A binder for this site on the PepSY domain-containing protein from Bradyrhizobium had to satisfy an exposed strand edge, cover nonpolar side chains on the neighbouring sheet and helices, and accommodate the charged residues scattered among them. The starting design, a 71-residue minibinder, approached this problem by pairing its first strand with the target's edge and laying its second helix across the sheet. All structures and binding effects described here were computed, not measured, and may be mistaken.

Target sequence: MRRELDSFRAAQVTLSRAMAIAESLHAGSTTADVSFDGAAATPVYRVKTVQEDRVWRHTIDAATGAVMESEAASPLMTLDAEDRSNLIVLKTLRHRLSDAVRVAERTTSGKAISGGLTRERGRLNFVIVVLSGADLKQVILEPPGARRR

Starting binder: NKNLLPVAILYFKGGKVFFIPLRISAAAFDGGEEEVEEEVEEEEEDLEEESLSPQMRRFLRYLRLLEEERR

Every swap was made in the binder, and each mutant was built from and compared with the incumbent, the best design up to that point.

## Mutant 1: L63K, L66R, E69M

Together, L63K, L66R and E69M were predicted to impair binding severely. In the incumbent's second helix, L63 had rested on target L136, L66 on target L5 and D135, and E69 had formed a salt bridge with target R9. The mutant could not be placed reliably on the target. Charging the leucine positions while removing the bridge plausibly disrupted this face, but no single swap could be blamed.

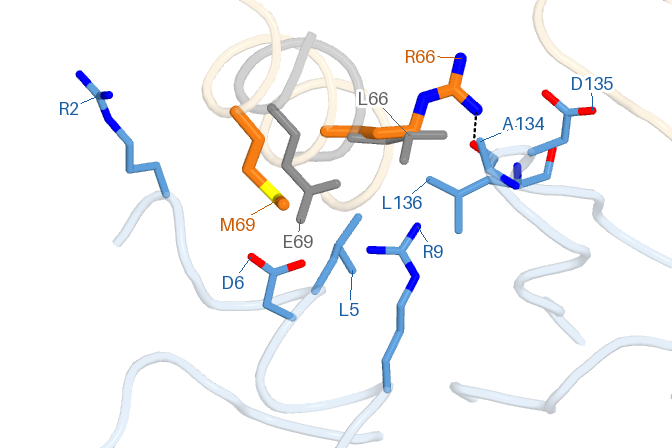
L66R and E69M near target L5, R9, D135 and L136, with old side chains in gray, new ones in orange and target residues in blue. Dashes in these pictures mark polar contacts in a single prediction; the discussion ignores those that don't recur across predictions.

## Mutant 2: Y62R

Y62R alone ranked far worse. The tyrosine, also in the second helix, had lain against target I113, S114 and L136 and hydrogen-bonded to the backbone of target F36. With arginine, no dependable binding geometry emerged, suggesting that a flexible, charged chain was a poor substitute for a ring on this largely nonpolar patch.

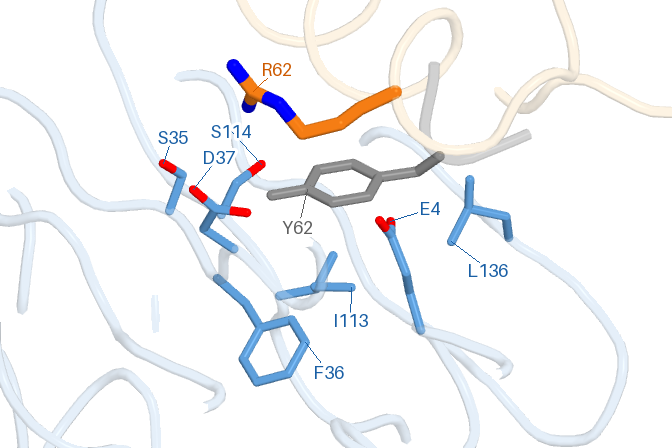
Y62R, laid onto the earlier design's pose, near target F36, I113, S114 and L136.

## Mutant 3: L63A

The L63A mutant was a better predicted binder and became the incumbent. Alanine only grazed target L136, which leucine had packed against. Elsewhere, binder L5, V7 and F29 gained contact with target P144, L141 and H95, respectively, while binder L4 left target H95, D99 and A100. The smaller side chain may have let the binder settle differently, although the local contacts did not explain the gain.

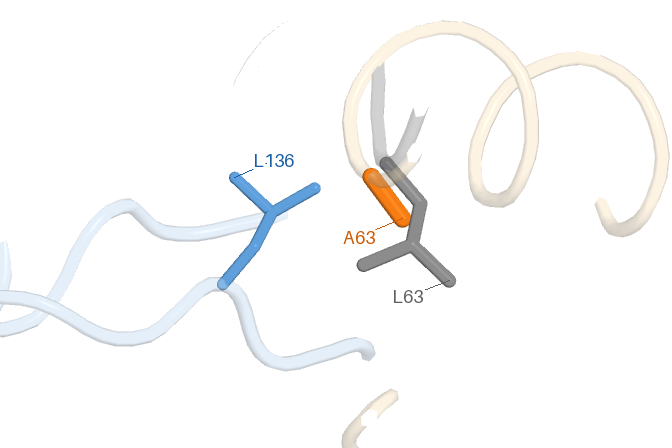
L63A beside target L136.

## Mutant 4: A8T

A8T, in the first strand, left the ranking essentially unchanged and was not kept. Threonine preserved alanine's backbone hydrogen bonding to target I140. Such strand pairing uses main-chain atoms, which probably explained the tolerance.

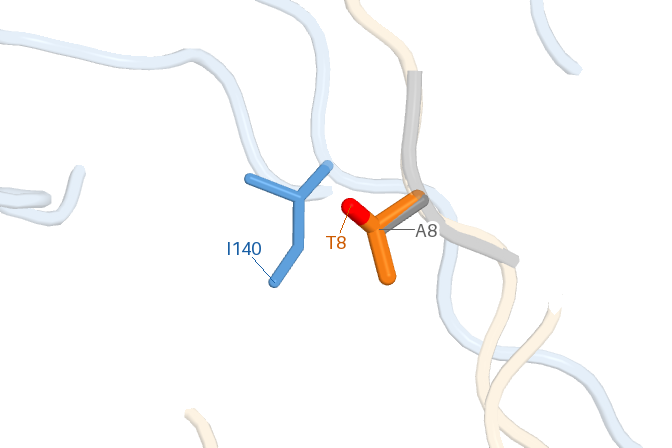
A8T beside target I140.

## Mutant 5: F59D, Y62R, L66K

Combining F59D, Y62R and L66K gave a poorer predicted binder. F59 had covered target V129, L136, K137 and Q138, whereas aspartate only hydrogen-bonded to target S114. R62 kept the bond to the target F36 backbone and formed a salt bridge with target D37, but abandoned the tyrosine's nonpolar patch. K66 lost the leucine's packing, including that on target L5 and L136. New polar contacts apparently did not compensate for the helix's lost hydrophobic surface.

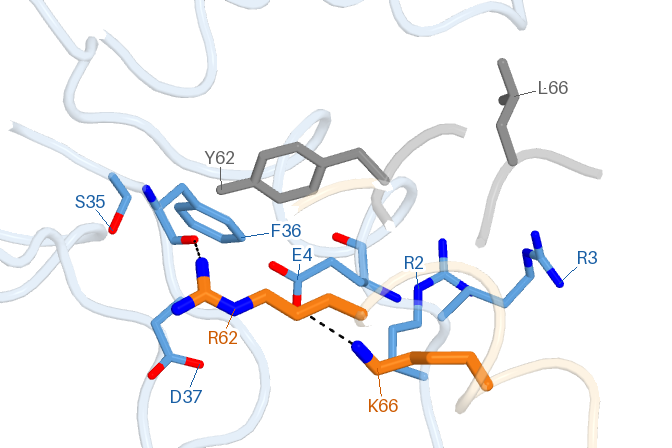
Y62R and L66K near target E4, F36 and D37, with the old binder laid onto the new pose.

## Mutant 6: E35Y

E35Y, in the third strand, was predicted to improve binding and was carried forward. The glutamate had only brushed target R106 and T107, and tyrosine made no lasting contact with the target. The adjacent binder E34, however, gained a salt bridge with R106 and a hydrogen bond to T107. Any benefit therefore seemed indirect, perhaps through the local conformation of the binder.

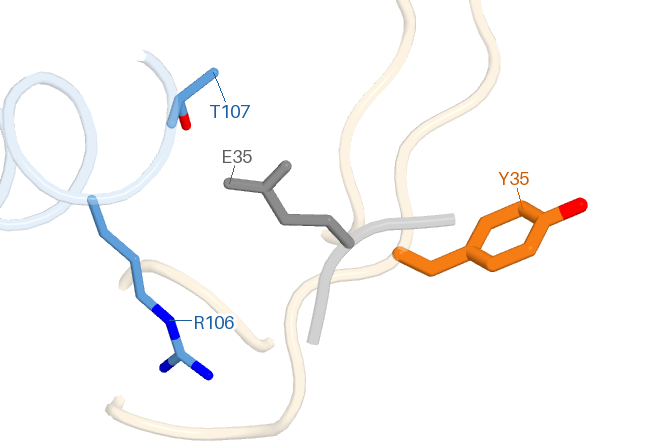
E35Y near target R106 and T107.

## Mutant 7: I24E, Y62I, R70F

The mutant carrying I24E, Y62I and R70F ranked worse. Isoleucine at 62 still reached target I113 and L136 but lost target S114, V129 and the bond to F36. F70 gave up the arginine's salt bridge with target D135 and hydrogen bond to the target A134 backbone. E24, in the second strand, lost a marginal contact with target V103 and T107. The losses in the helix were plausible causes, but their shares could not be separated.

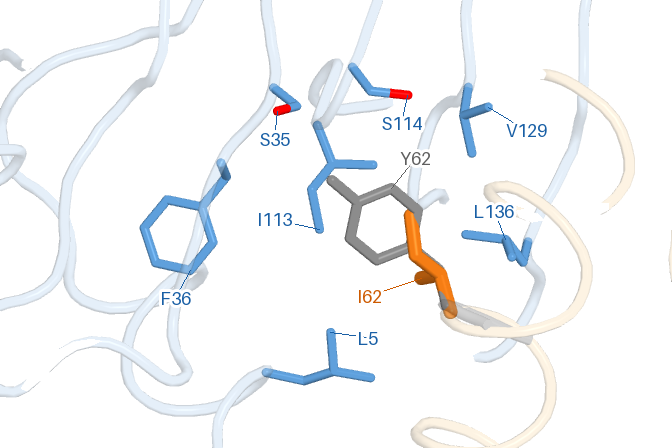
Y62I near target F36, I113, S114, V129 and L136.

## Mutant 8: A8T, L10Y, F29W

A8T, L10Y and F29W together ranked better, and all were retained. In the first helix, W29 kept the phenylalanine's contacts with target H95, D99, A100, V103, F126, L141 and P144, and also reached target P143. T8 and Y10 maintained the strand pairing, and Y10 added packing on target Q138 to that on I140. Because A8T alone had been neutral, the larger aromatic surfaces were the likelier source of the gain, though neither was tested separately.

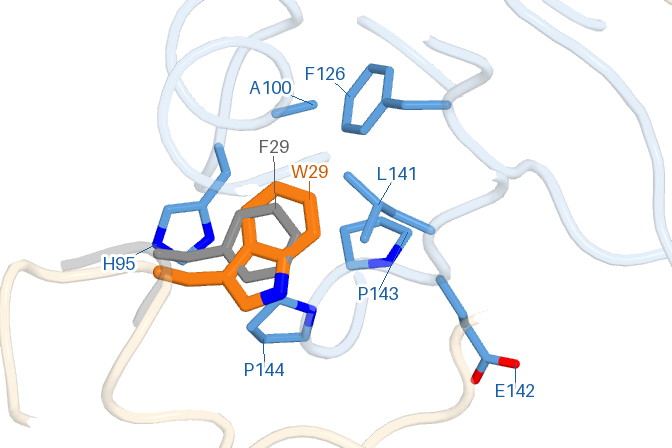
F29W among target H95, A100, F126, L141, P143 and P144.

## Mutant 9: Y11F, Y62F, R71Q

Predicted binding was about the same with Y11F, Y62F and R71Q, and the incumbent stood. Either ring at position 11 just skimmed target L136 and K137, and neither terminal residue engaged the target steadily. F62 stayed on target I113 and L136 but lost the F36 hydrogen bond and the contacts with target S114 and V129.

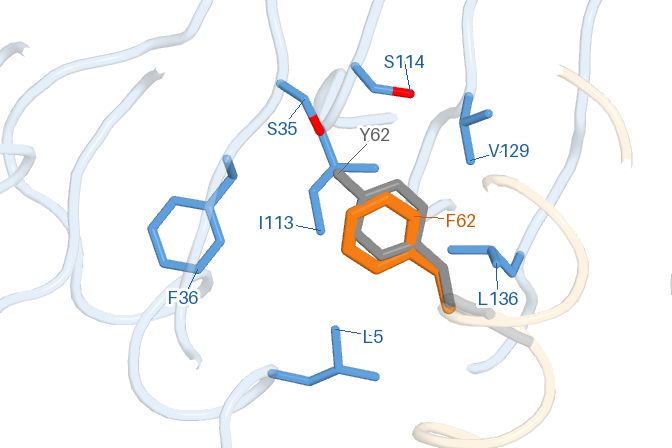
Y62F near target F36, I113, V129 and L136.

## Mutant 10: Y62F

On its own, Y62F also ranked level with the incumbent and was not adopted. The bond to target F36 again disappeared, as did that between binder Q55 and target D33, while the ring remained on target I113 and L136. Set beside the arginine result, this suggested that the aromatic ring mattered more than its hydroxyl.

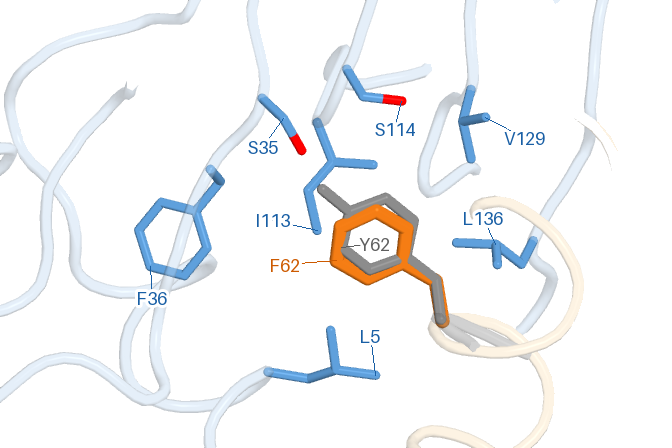
Y62F beside target S35, F36, I113 and L136.

## Mutant 11: F19V

F19V made no appreciable difference to predicted binding and was dropped. Neither side chain at this second-strand position held a steady contact with the target, consistent with its indifference to the change in size.

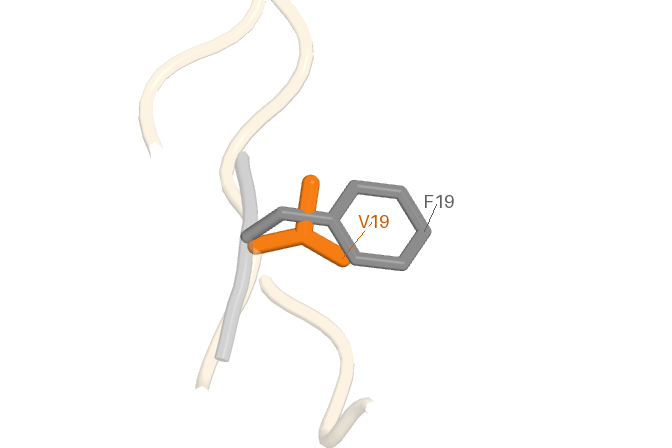
F19V, with no target residue close enough to be drawn.

## Mutant 12: R58F

R58F produced a far poorer predicted binder. In the second helix, arginine had formed a salt bridge with target D33 and lain along target S35 and S114; phenylalanine found no stable partner. Binder Y10 and Q55 also lost contacts with target Q138. This polar patch seemed to need a side chain able to answer the aspartate's charge, which a hydrophobic ring could not do.

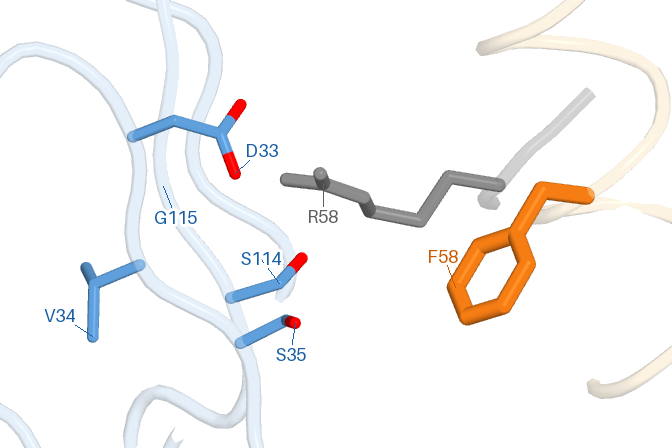
R58F near target D33, S35 and S114.

## Mutant 13: E34V, V40E, Y62F

With E34V, V40E and Y62F, the ranking barely moved, and none was kept. V34, in a loop, still packed on target R106 but lost the glutamate's salt bridge to it and the hydrogen bond to target T107. Loop position 40 had no steady target contact before or after, and F62 again rested on target I113 and L136.

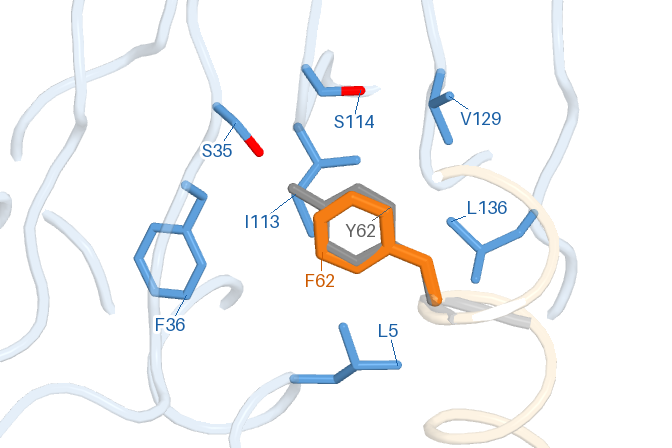
Y62F near target F36, I113, S114 and L136.

## Mutant 14: E34V

E34V alone was a comparable predicted binder, leaving the incumbent in place. Only packing on target R106 survived the swap. The salt bridge and hydrogen bond that had appeared with E35Y thus seemed dispensable, and were a doubtful explanation for that earlier gain.

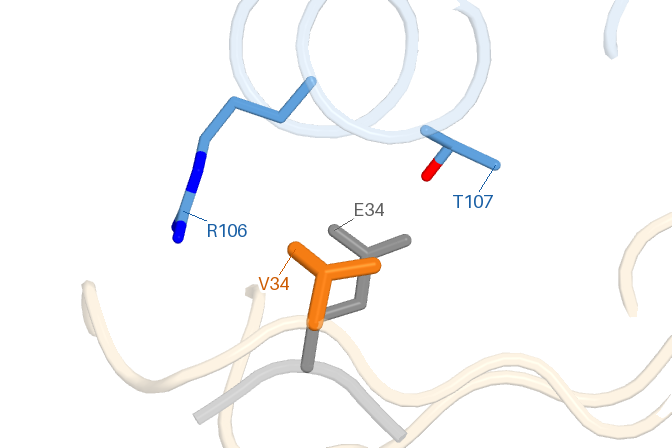
E34V beside target R106 and T107.

## Mutant 15: A63L

The reversion A63L ranked about the same and was not retained. Leucine regained its packing on target L136 as binder Y62 lost contact with that residue, possibly an even trade. The earlier advantage of alanine therefore appeared to depend on the surrounding sequence.

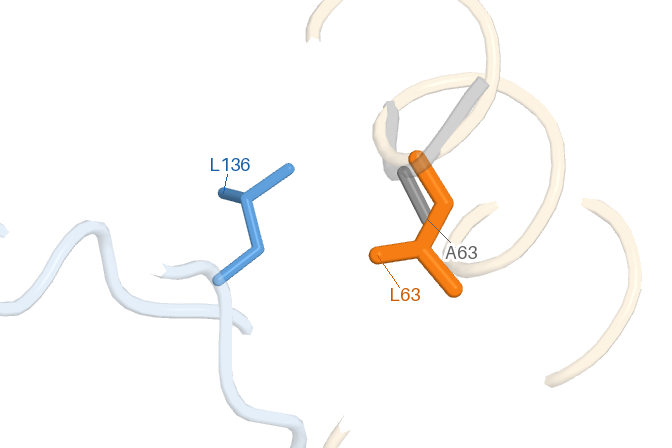
A63L beside target L136.

## Mutant 16: V17I

V17I was predicted neither to improve nor to impair binding noticeably, and the incumbent remained. Neither residue at this second-strand position engaged the target steadily. Binder Y10 lost its packing on target Q138 without evident cost.

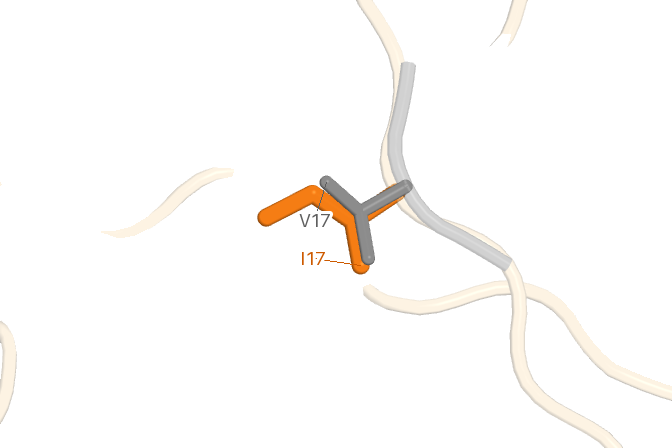
V17I, with no target residue near enough to be shown.

## The resulting design

The best design was mutant 8, which carried A8T, L10Y, F29W, E35Y and L63A. It ranked far better than the start, and its interface was predicted with confidence.

Final binder: NKNLLPVTIYYFKGGKVFFIPLRISAAAWDGGEEYVEEEVEEEEEDLEEESLSPQMRRFLRYARLLEEERR

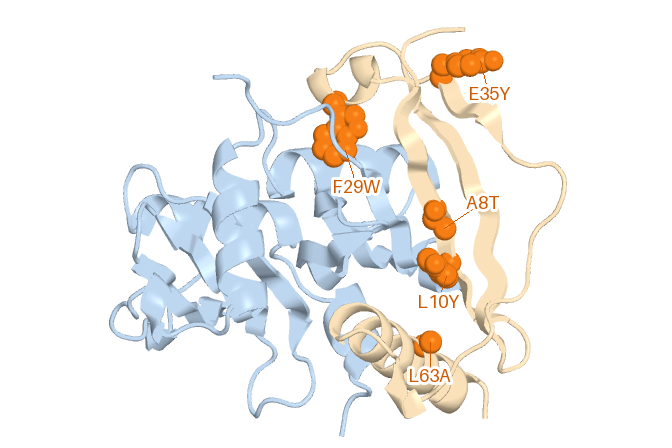
The final complex, with the target in pale blue, the binder in pale orange and side chains differing from the start as orange spheres.

The predictions favored a binder whose first strand paired with target Q138, I140 and E142 through the backbone at positions 10, 8 and 6, with either alanine or threonine serving at 8. The best design also placed a large aromatic residue at 29, against the surface formed by target H95, A100, V103, F126 and L141, although tryptophan's own contribution was not isolated.

In the second helix, the predictions most clearly favored arginine at 58, opposite target D33, and an aromatic ring at 62, over target I113 and L136, with the hydroxyl optional. Evidence from combined swaps also supported hydrophobic residues at 59 and 66 and, more tentatively, the salt bridges from binder E69 to target R9 and from binder R70 to target D135. Binder positions 17, 19 and 34, and eventually 63, tolerated the alternatives tried. The changes to avoid were those that put charge on the helix's nonpolar contact face or replaced its arginine at 58 with a hydrophobic ring.